Mutating an antibody against nuclear transport factor 2 like export factor 2

A methionine on a helix of the target, nuclear transport factor 2 like export factor 2, touches both chains of the starting antibody Fv. Around it lie aromatic side chains, several glutamates and the edge of a sheet. Structures and outcomes here are all computed: each verdict comes from a modelled interface, and nothing is measured in an assay.

Target sequence: MDKRRRALTRLYLDKATLIWNGNAVSGQEALNEFFEMLPSSEFQVNVLDCQPVHEQATQSQTTVLVVTCGTVKFDGNKQRYFNQNFLLTAQATSNSTVWKIASDCFRFQDWAN

Starting antibody: VH: QVQLVQSGAEVKKPGSSVKVSCKASGGSIGKYITSWVRQAPGQGLEWMGWINLMVEIENYAQKFQGRVIITADESSNTAYMELNSLKSEDTAVYYCAKSPVRFLPDSYDDRSSSLDIWGQGTMVTVSS VL: DIVLTQTPLSLPVSLGDQASISCRSSQSHLDSNGIPIIHWYLQKPGQSPKLLIYKVSNRDSGVPDRFSGSGSGTDFTLKISRVEAEDLGVYFCSQTDLRLRYTFGAGTKLELK

Here is the predicted structure of the unmutated complex.
Amino acid sequence: MDKRRRALTRLYLDKATLIWNGNAVSGQEALNEFFEMLPSSEFQVNVLDCQPVHEQATQSQTTVLVVTCGTVKFDGNKQRYFNQNFLLTAQATSNSTVWKIASDCFRFQDWAN
Amino acid sequence: QVQLVQSGAEVKKPGSSVKVSCKASGGSIGKYITSWVRQAPGQGLEWMGWINLMVEIENYAQKFQGRVIITADESSNTAYMELNSLKSEDTAVYYCAKSPVRFLPDSYDDRSSSLDIWGQGTMVTVSS
Amino acid sequence: DIVLTQTPLSLPVSLGDQASISCRSSQSHLDSNGIPIIHWYLQKPGQSPKLLIYKVSNRDSGVPDRFSGSGSGTDFTLKISRVEAEDLGVYFCSQTDLRLRYTFGAGTKLELK
Repeated sequence: MDKRRRALTRLYLDKATLIWNGNAVSGQEALNEFFEMLPSSEFQVNVLDCQPVHEQATQSQTTVLVVTCGTVKFDGNKQRYFNQNFLLTAQATSNSTVWKIASDCFRFQDWAN
Repeated sequence: QVQLVQSGAEVKKPGSSVKVSCKASGGSIGKYITSWVRQAPGQGLEWMGWINLMVEIENYAQKFQGRVIITADESSNTAYMELNSLKSEDTAVYYCAKSPVRFLPDSYDDRSSSLDIWGQGTMVTVSS
Repeated sequence: DIVLTQTPLSLPVSLGDQASISCRSSQSHLDSNGIPIIHWYLQKPGQSPKLLIYKVSNRDSGVPDRFSGSGSGTDFTLKISRVEAEDLGVYFCSQTDLRLRYTFGAGTKLELK
């Protein structure tokens, strides 16, 4: 469980930023501590859309916008709707292409908001 | 510097509920974690749970899961702990305490995970 | 579950004595920098607990330098080089896991002979 949370931070670029409910978390150390403190969770992704981002916006770095929504239940908390969008960027390695998260925005969806 | 001021002492009957408040000044409860810790007379400290408004998540000790509800109201800068189905064993002083979080450079504090500021405590007595 | 064992449970001293309090953890939790998440609190008679030492050896603001913390692995020590009357009370160690769930030791009462 803790090992899986640390594995999540390796999906992020070193300088990537997460915005969670409007609060910024930047850098690998902060992201690791943030994900590790969260209770166990069960996610259900109900909808996923993705599209390429125009290369003029990214200085020719291959980038995909991903938009997701669904439900999540953190242990000890009520089930919540969420939406999340993030940018994936392709990084070439000697053997393959590795996709990393450059930006990530996550928000609990509230009926009144 | 943050200061935490708690509601006054309460005398309750078994089976009832208590809701203790913890009002902050000198800082926003949205910028740190508020924990609740209790101390039975002559006993040690027992962590009950916390609320983190930045991420909108609560975490409860297993012993209190299902009986304790921790909430907060950012507009009044006040956190609350409600303990239900009170028993005589719940007679204790209840403390709120602050833990800094490490999210932003200007909110960074290497004292994260510590309980660096405590309220004055609220005595709750459960007797018939 | 983490168990913190403090020894001694009662420590009678004379003013000016050195004092040493032990805290042994059943397992170690480290922050992202590899530092054990061990803290020390002092509860003076009739008062709420107050943070004394955070993350093994760091004194909180305003804590006199006669207090020092040390340790590694699962064994930690709080030392007071010269006990003063204001140091009397109950000392608690604590550890959090990576989800910020707290465990406290049973306490060590520092009292006059």

Numbering runs sequentially along each chain. Antibody residues are marked heavy or light, and the others belong to the target. Each variant is built on the baseline, the best design so far, and compared with it.

1. What happens with heavy I57F, E58R and L104W together? Prediction: The variant ranks lower, and the baseline stays. In CDR-H2, heavy I57 rests against target P39, F74 and F108, while heavy E58 makes a backbone hydrogen bond to N77. Heavy L104, in CDR-H3, only grazes A24. The variant cannot be placed with confidence, so its contacts are unknown. Two larger rings and a charge reversal arrive at once, and none can be singled out.

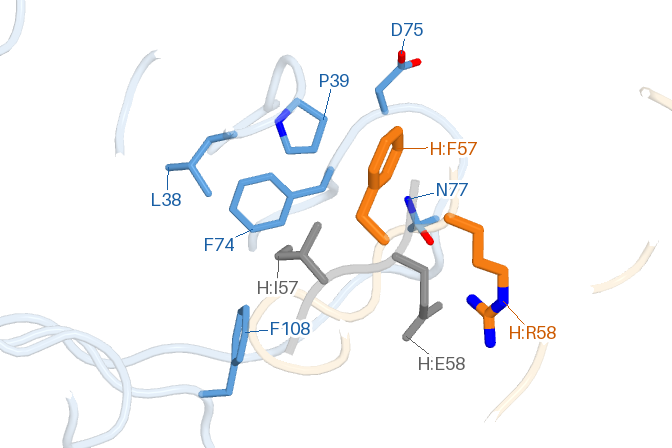
Heavy I57F and E58R near target P39, F74, N77 and F108, with old side chains gray, new ones orange and target residues blue. Each close-up shows one of several predicted models, with close polar atoms joined by dashes; some don't hold up in repeat predictions, and the text doesn't count them.

2. How does the antibody fare with heavy V55I, heavy P105V and light N33K? Prediction: It is predicted to bind better, and all three mutations enter the baseline. Heavy I55 keeps the valine's backbone hydrogen bonds to target W20 and N21 and its packing on W20 and F34, though contact with M37 drops away. Light K33, in CDR-L1, lies against E29, which the asparagine hardly reached, and neighboring light S32 gains a backbone hydrogen bond to E33. Heavy position 105 has no steady contact before or after. A positive side chain plausibly suits this acidic helix, but the credit cannot be divided.

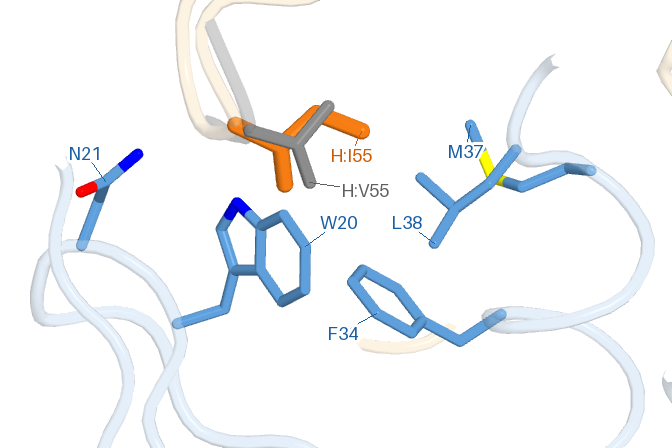
Heavy V55I beside target W20, N21, F34, M37 and L38.

3. What does heavy I57S do alone? Prediction: It ranks far lower and is dropped. The isoleucine packs among target P39, F74 and F108, whereas the serine variant has no reliable placement. A small hydroxyl-bearing side chain probably leaves this hydrophobic patch poorly covered.

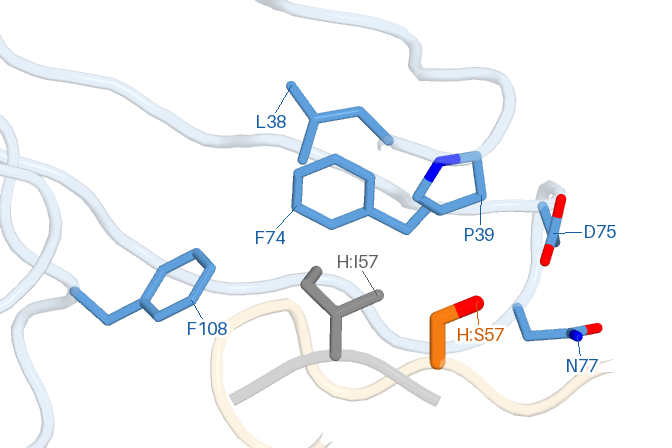
Heavy I57S with target L38, P39, F74 and F108.

4. What is the effect of heavy I29V, M54S and R102S? Prediction: The ranking is about level, so the baseline is unchanged. Heavy position 29, in CDR-H1, stays clear of the target. Heavy S54 retains the backbone hydrogen bond to N23 without the methionine's packing. Heavy R102 forms salt bridges with E29 and E33, but the serine merely brushes M37. Light S32 also loses its packing on E29 and its backbone bond to E33. Those salt bridges appear dispensable here, although the contacts do not show what offsets the losses.

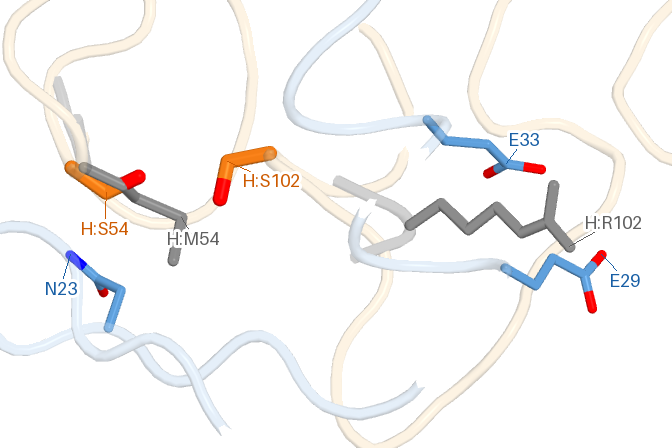
Heavy M54S and R102S with target N23, E29 and E33.

5. What follows from heavy I57H? Prediction: Modelled binding is far worse, and the isoleucine stays. Its packing on target P39, F74 and F108 gives way to an uncertain complex. Histidine has more bulk than serine, but it is flat and polar. Together, the two results suggest that this spot needs a nonpolar side chain of suitable shape.

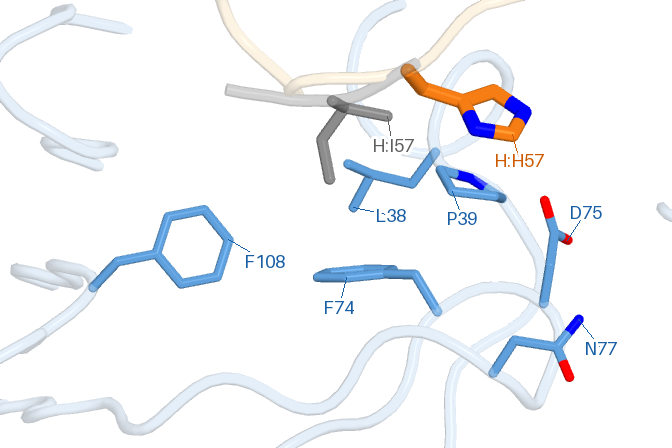
Heavy I57H among target L38, P39, F74 and F108.

6. Where do heavy I57P, heavy F103L and light S32G leave the design? Prediction: It falls far below the baseline and is set aside. Three sets of contacts are at stake: heavy I57 on its hydrophobic patch, heavy F103 on target V25, F34 and M37, and light S32 hydrogen-bonded to E29 and E33. No dependable pose emerges. Proline constrains the backbone, leucine offers less surface than phenylalanine, and glycine has no hydroxyl, so any of them could contribute.

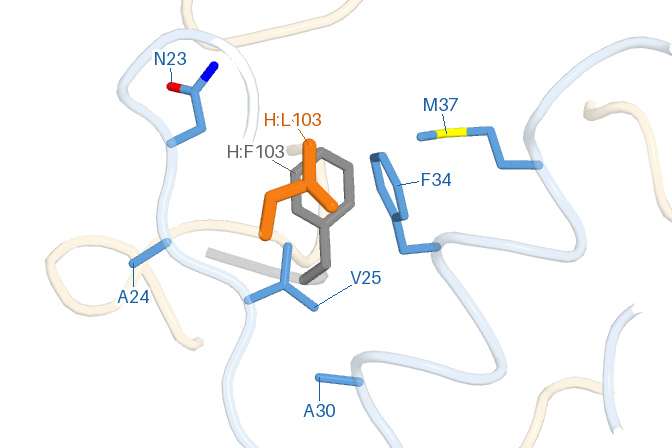
Heavy F103L near target V25, A30, F34 and M37.

7. How do heavy W50Y, F103Y and L104T compare with the baseline? Prediction: The variant is expected to bind worse and is not kept. In the baseline, heavy W50 and F103 both lie against target M37, and heavy L104 skims N23 and A24. The variant's position on the target is unresolved. Tyrosine at heavy 103 may push a hydroxyl into the nonpolar surroundings of V25 and F34, but the other mutations cloud that reading.

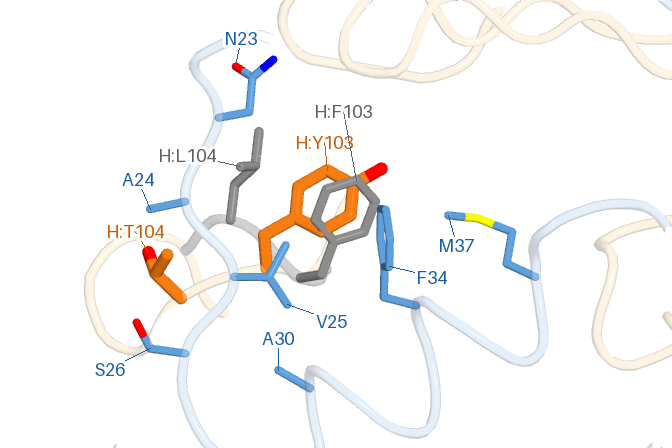
Heavy F103Y and L104T with target N23, A24, V25, F34 and M37.

8. What comes of heavy W50V, heavy S107H and light D31Y? Prediction: The ranking drops sharply, and the baseline holds. Heavy W50 packs on target M37, while heavy S107 has no lasting contact and light D31 only just reaches E33. The model finds no convincing arrangement for the variant. Both variants that shrink heavy W50 rank lower, hinting that its broad ring matters, though neither tests it alone.

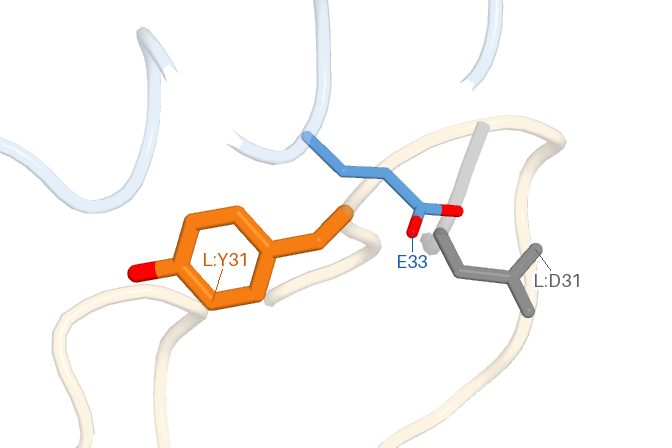
Light D31Y beside target E33.

9. What happens with heavy E56F, heavy L104Q and light S32A? Prediction: This combination ranks lower and is not carried forward. Heavy E56 pairs with target R80 and leans on F108, light S32 bonds to E29 and E33, and heavy L104 is peripheral. The variant's contacts cannot be read reliably. Phenylalanine cannot form the salt bridge and alanine lacks the hydroxyl, so lost polar partners are a plausible cause.

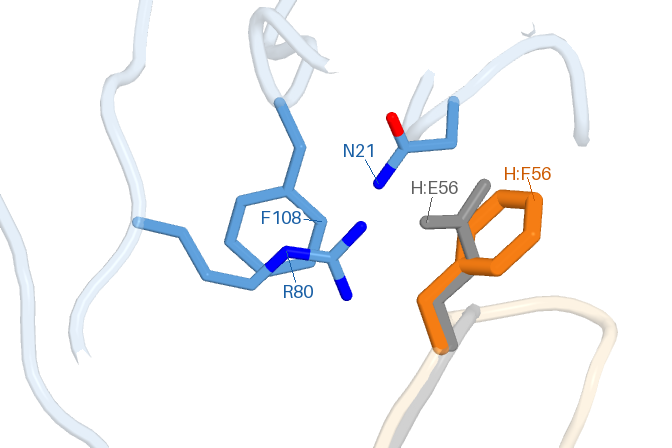
Heavy E56F near target N21, R80 and F108.

10. How do heavy M54I, heavy R102N and light S32P fare? Prediction: Computed binding is worse, leaving the baseline in place. The original residues contact target N23 (heavy M54) and the E29 and E33 pair (heavy R102 and light S32), and no trustworthy pose remains after mutation. Since variant 4 tolerates serine at both heavy positions, suspicion falls on the proline, which removes a hydroxyl and a backbone NH. Isoleucine and asparagine could still carry costs of their own.

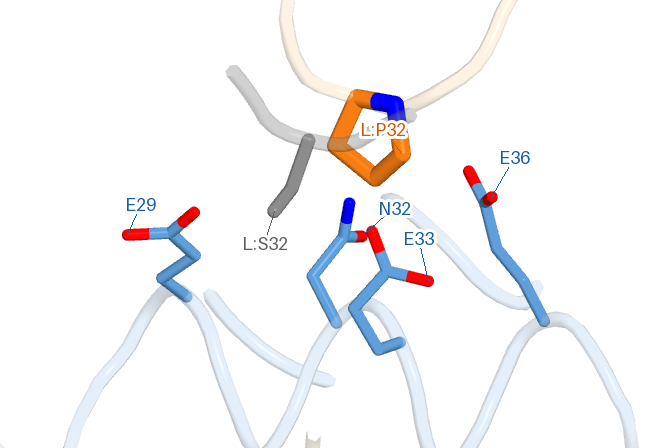
Light S32P with target E29, N32, E33 and E36.

11. What is the result of heavy I55T, heavy E58N and light R99Y? Prediction: The variant ranks far lower and is discarded. Light R99, in CDR-L3, forms a salt bridge with target D2, hydrogen-bonds to S40 and the L38 backbone, and packs on M37 and P39, despite the like charge of R5 nearby. Heavy I55 packs on W20 and F34, and heavy E58 makes its backbone bond to N77. The variant is not confidently docked. Tyrosine is unlikely to reproduce the arginine's network, and threonine brings polarity to an aromatic patch, so either may be responsible.

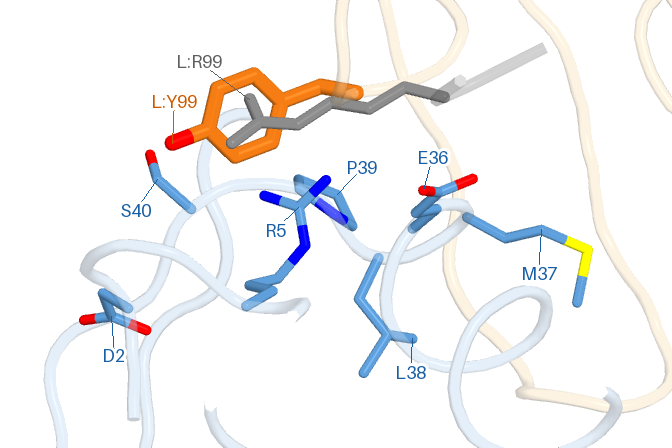
Light R99Y with target D2, R5, M37, L38, P39 and S40.

12. What do heavy M54S, heavy R102S and light L98G do together? Prediction: They rank higher and all join the baseline. Heavy S54 keeps the backbone bond to target N23, and heavy S102 trades the arginine's salt bridges for a hydrogen bond to E33. Light G98 gives up the leucine's packing on E36 and makes a backbone-to-backbone hydrogen bond with M37. The same serines leave the ranking level in variant 4, which points to the glycine, perhaps because it lets the loop approach more closely. That variant also carries heavy I29V, so the comparison is imperfect.

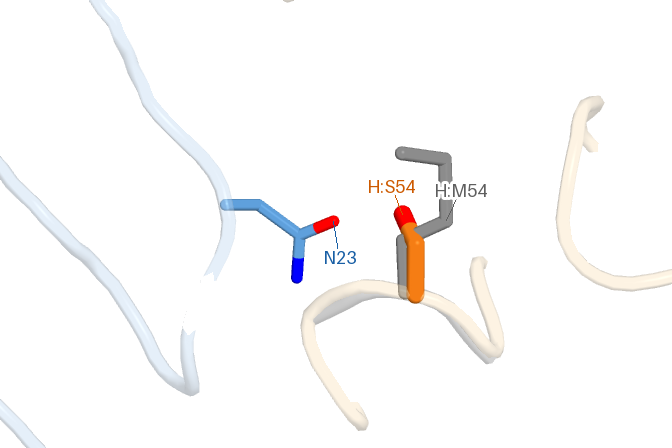
Heavy M54S beside target N23.

13. What does heavy I55E do alone? Prediction: The variant is predicted to bind far worse, so the isoleucine remains. In this baseline it packs on target W20, F34 and M37, with its backbone bonded to W20 and N21. With glutamate, the binding mode is undetermined. Burying a negative charge among these nonpolar side chains is probably costly.

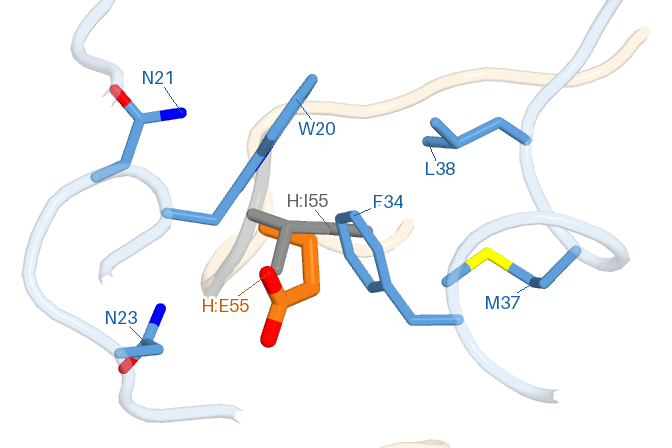
Heavy I55E among target W20, N21, F34 and M37.

14. What is the effect of heavy N52F? Prediction: It ranks higher and becomes the baseline. The asparagine in CDR-H2 scarcely meets target M37, whereas the phenylalanine packs against it. Heavy I55 also gains contact with N23, and light R99 regains its salt bridge to D2. This mutation alone accounts for the improvement, probably because an aromatic ring sits well against methionine's flexible, sulfur-containing side chain.

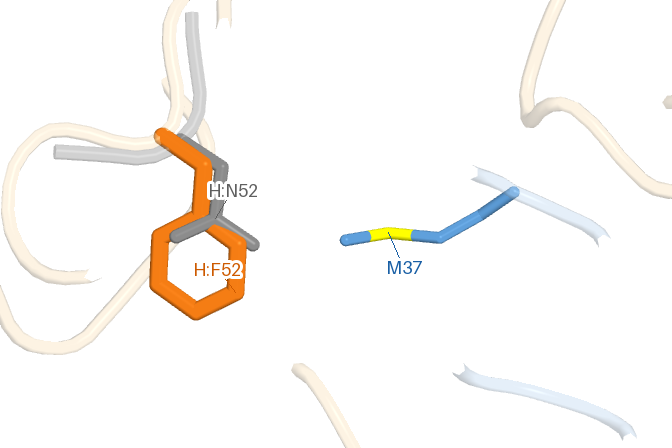
Heavy N52F beside target M37.

The best design overall is variant 14, carrying heavy N52F, M54S, V55I, R102S and P105V with light N33K and L98G. It ranks far higher than the start, and its predicted interface is moderately confident.

Final antibody: VH: QVQLVQSGAEVKKPGSSVKVSCKASGGSIGKYITSWVRQAPGQGLEWMGWIFLSIEIENYAQKFQGRVIITADESSNTAYMELNSLKSEDTAVYYCAKSPVSFLVDSYDDRSSSLDIWGQGTMVTVSS VL: DIVLTQTPLSLPVSLGDQASISCRSSQSHLDSKGIPIIHWYLQKPGQSPKLLIYKVSNRDSGVPDRFSGSGSGTDFTLKISRVEAEDLGVYFCSQTDGRLRYTFGAGTKLELK

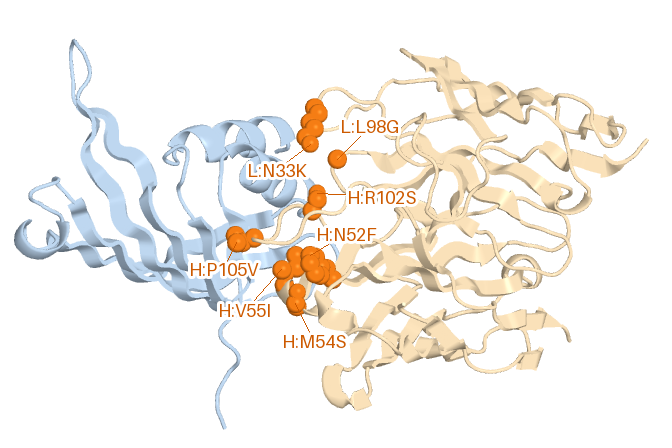
The whole final complex, with the target pale blue, the antibody pale orange and side chains that differ from the start as orange spheres.

What does this target want from a binder? The predictions favor nonpolar cover around target M37, supplied by heavy W50, F52, I55 and F103 and light L100. Single mutations give the clearest guidance: phenylalanine over asparagine at heavy 52, isoleucine over glutamate at heavy 55 against W20 and F34, and isoleucine over serine or histidine at heavy 57 against P39, F74 and F108.

Around that core, the predictions favor keeping heavy E56 opposite R80, light R99 near D2 and S40, and light S32 at E29 and E33, though these are changed only in combinations. Serine suffices at heavy 54 and 102, and glycine appears to suit light 98. Avoid charged or polar side chains at heavy 55 and 57, and be wary of shrinking the aromatic rings around M37.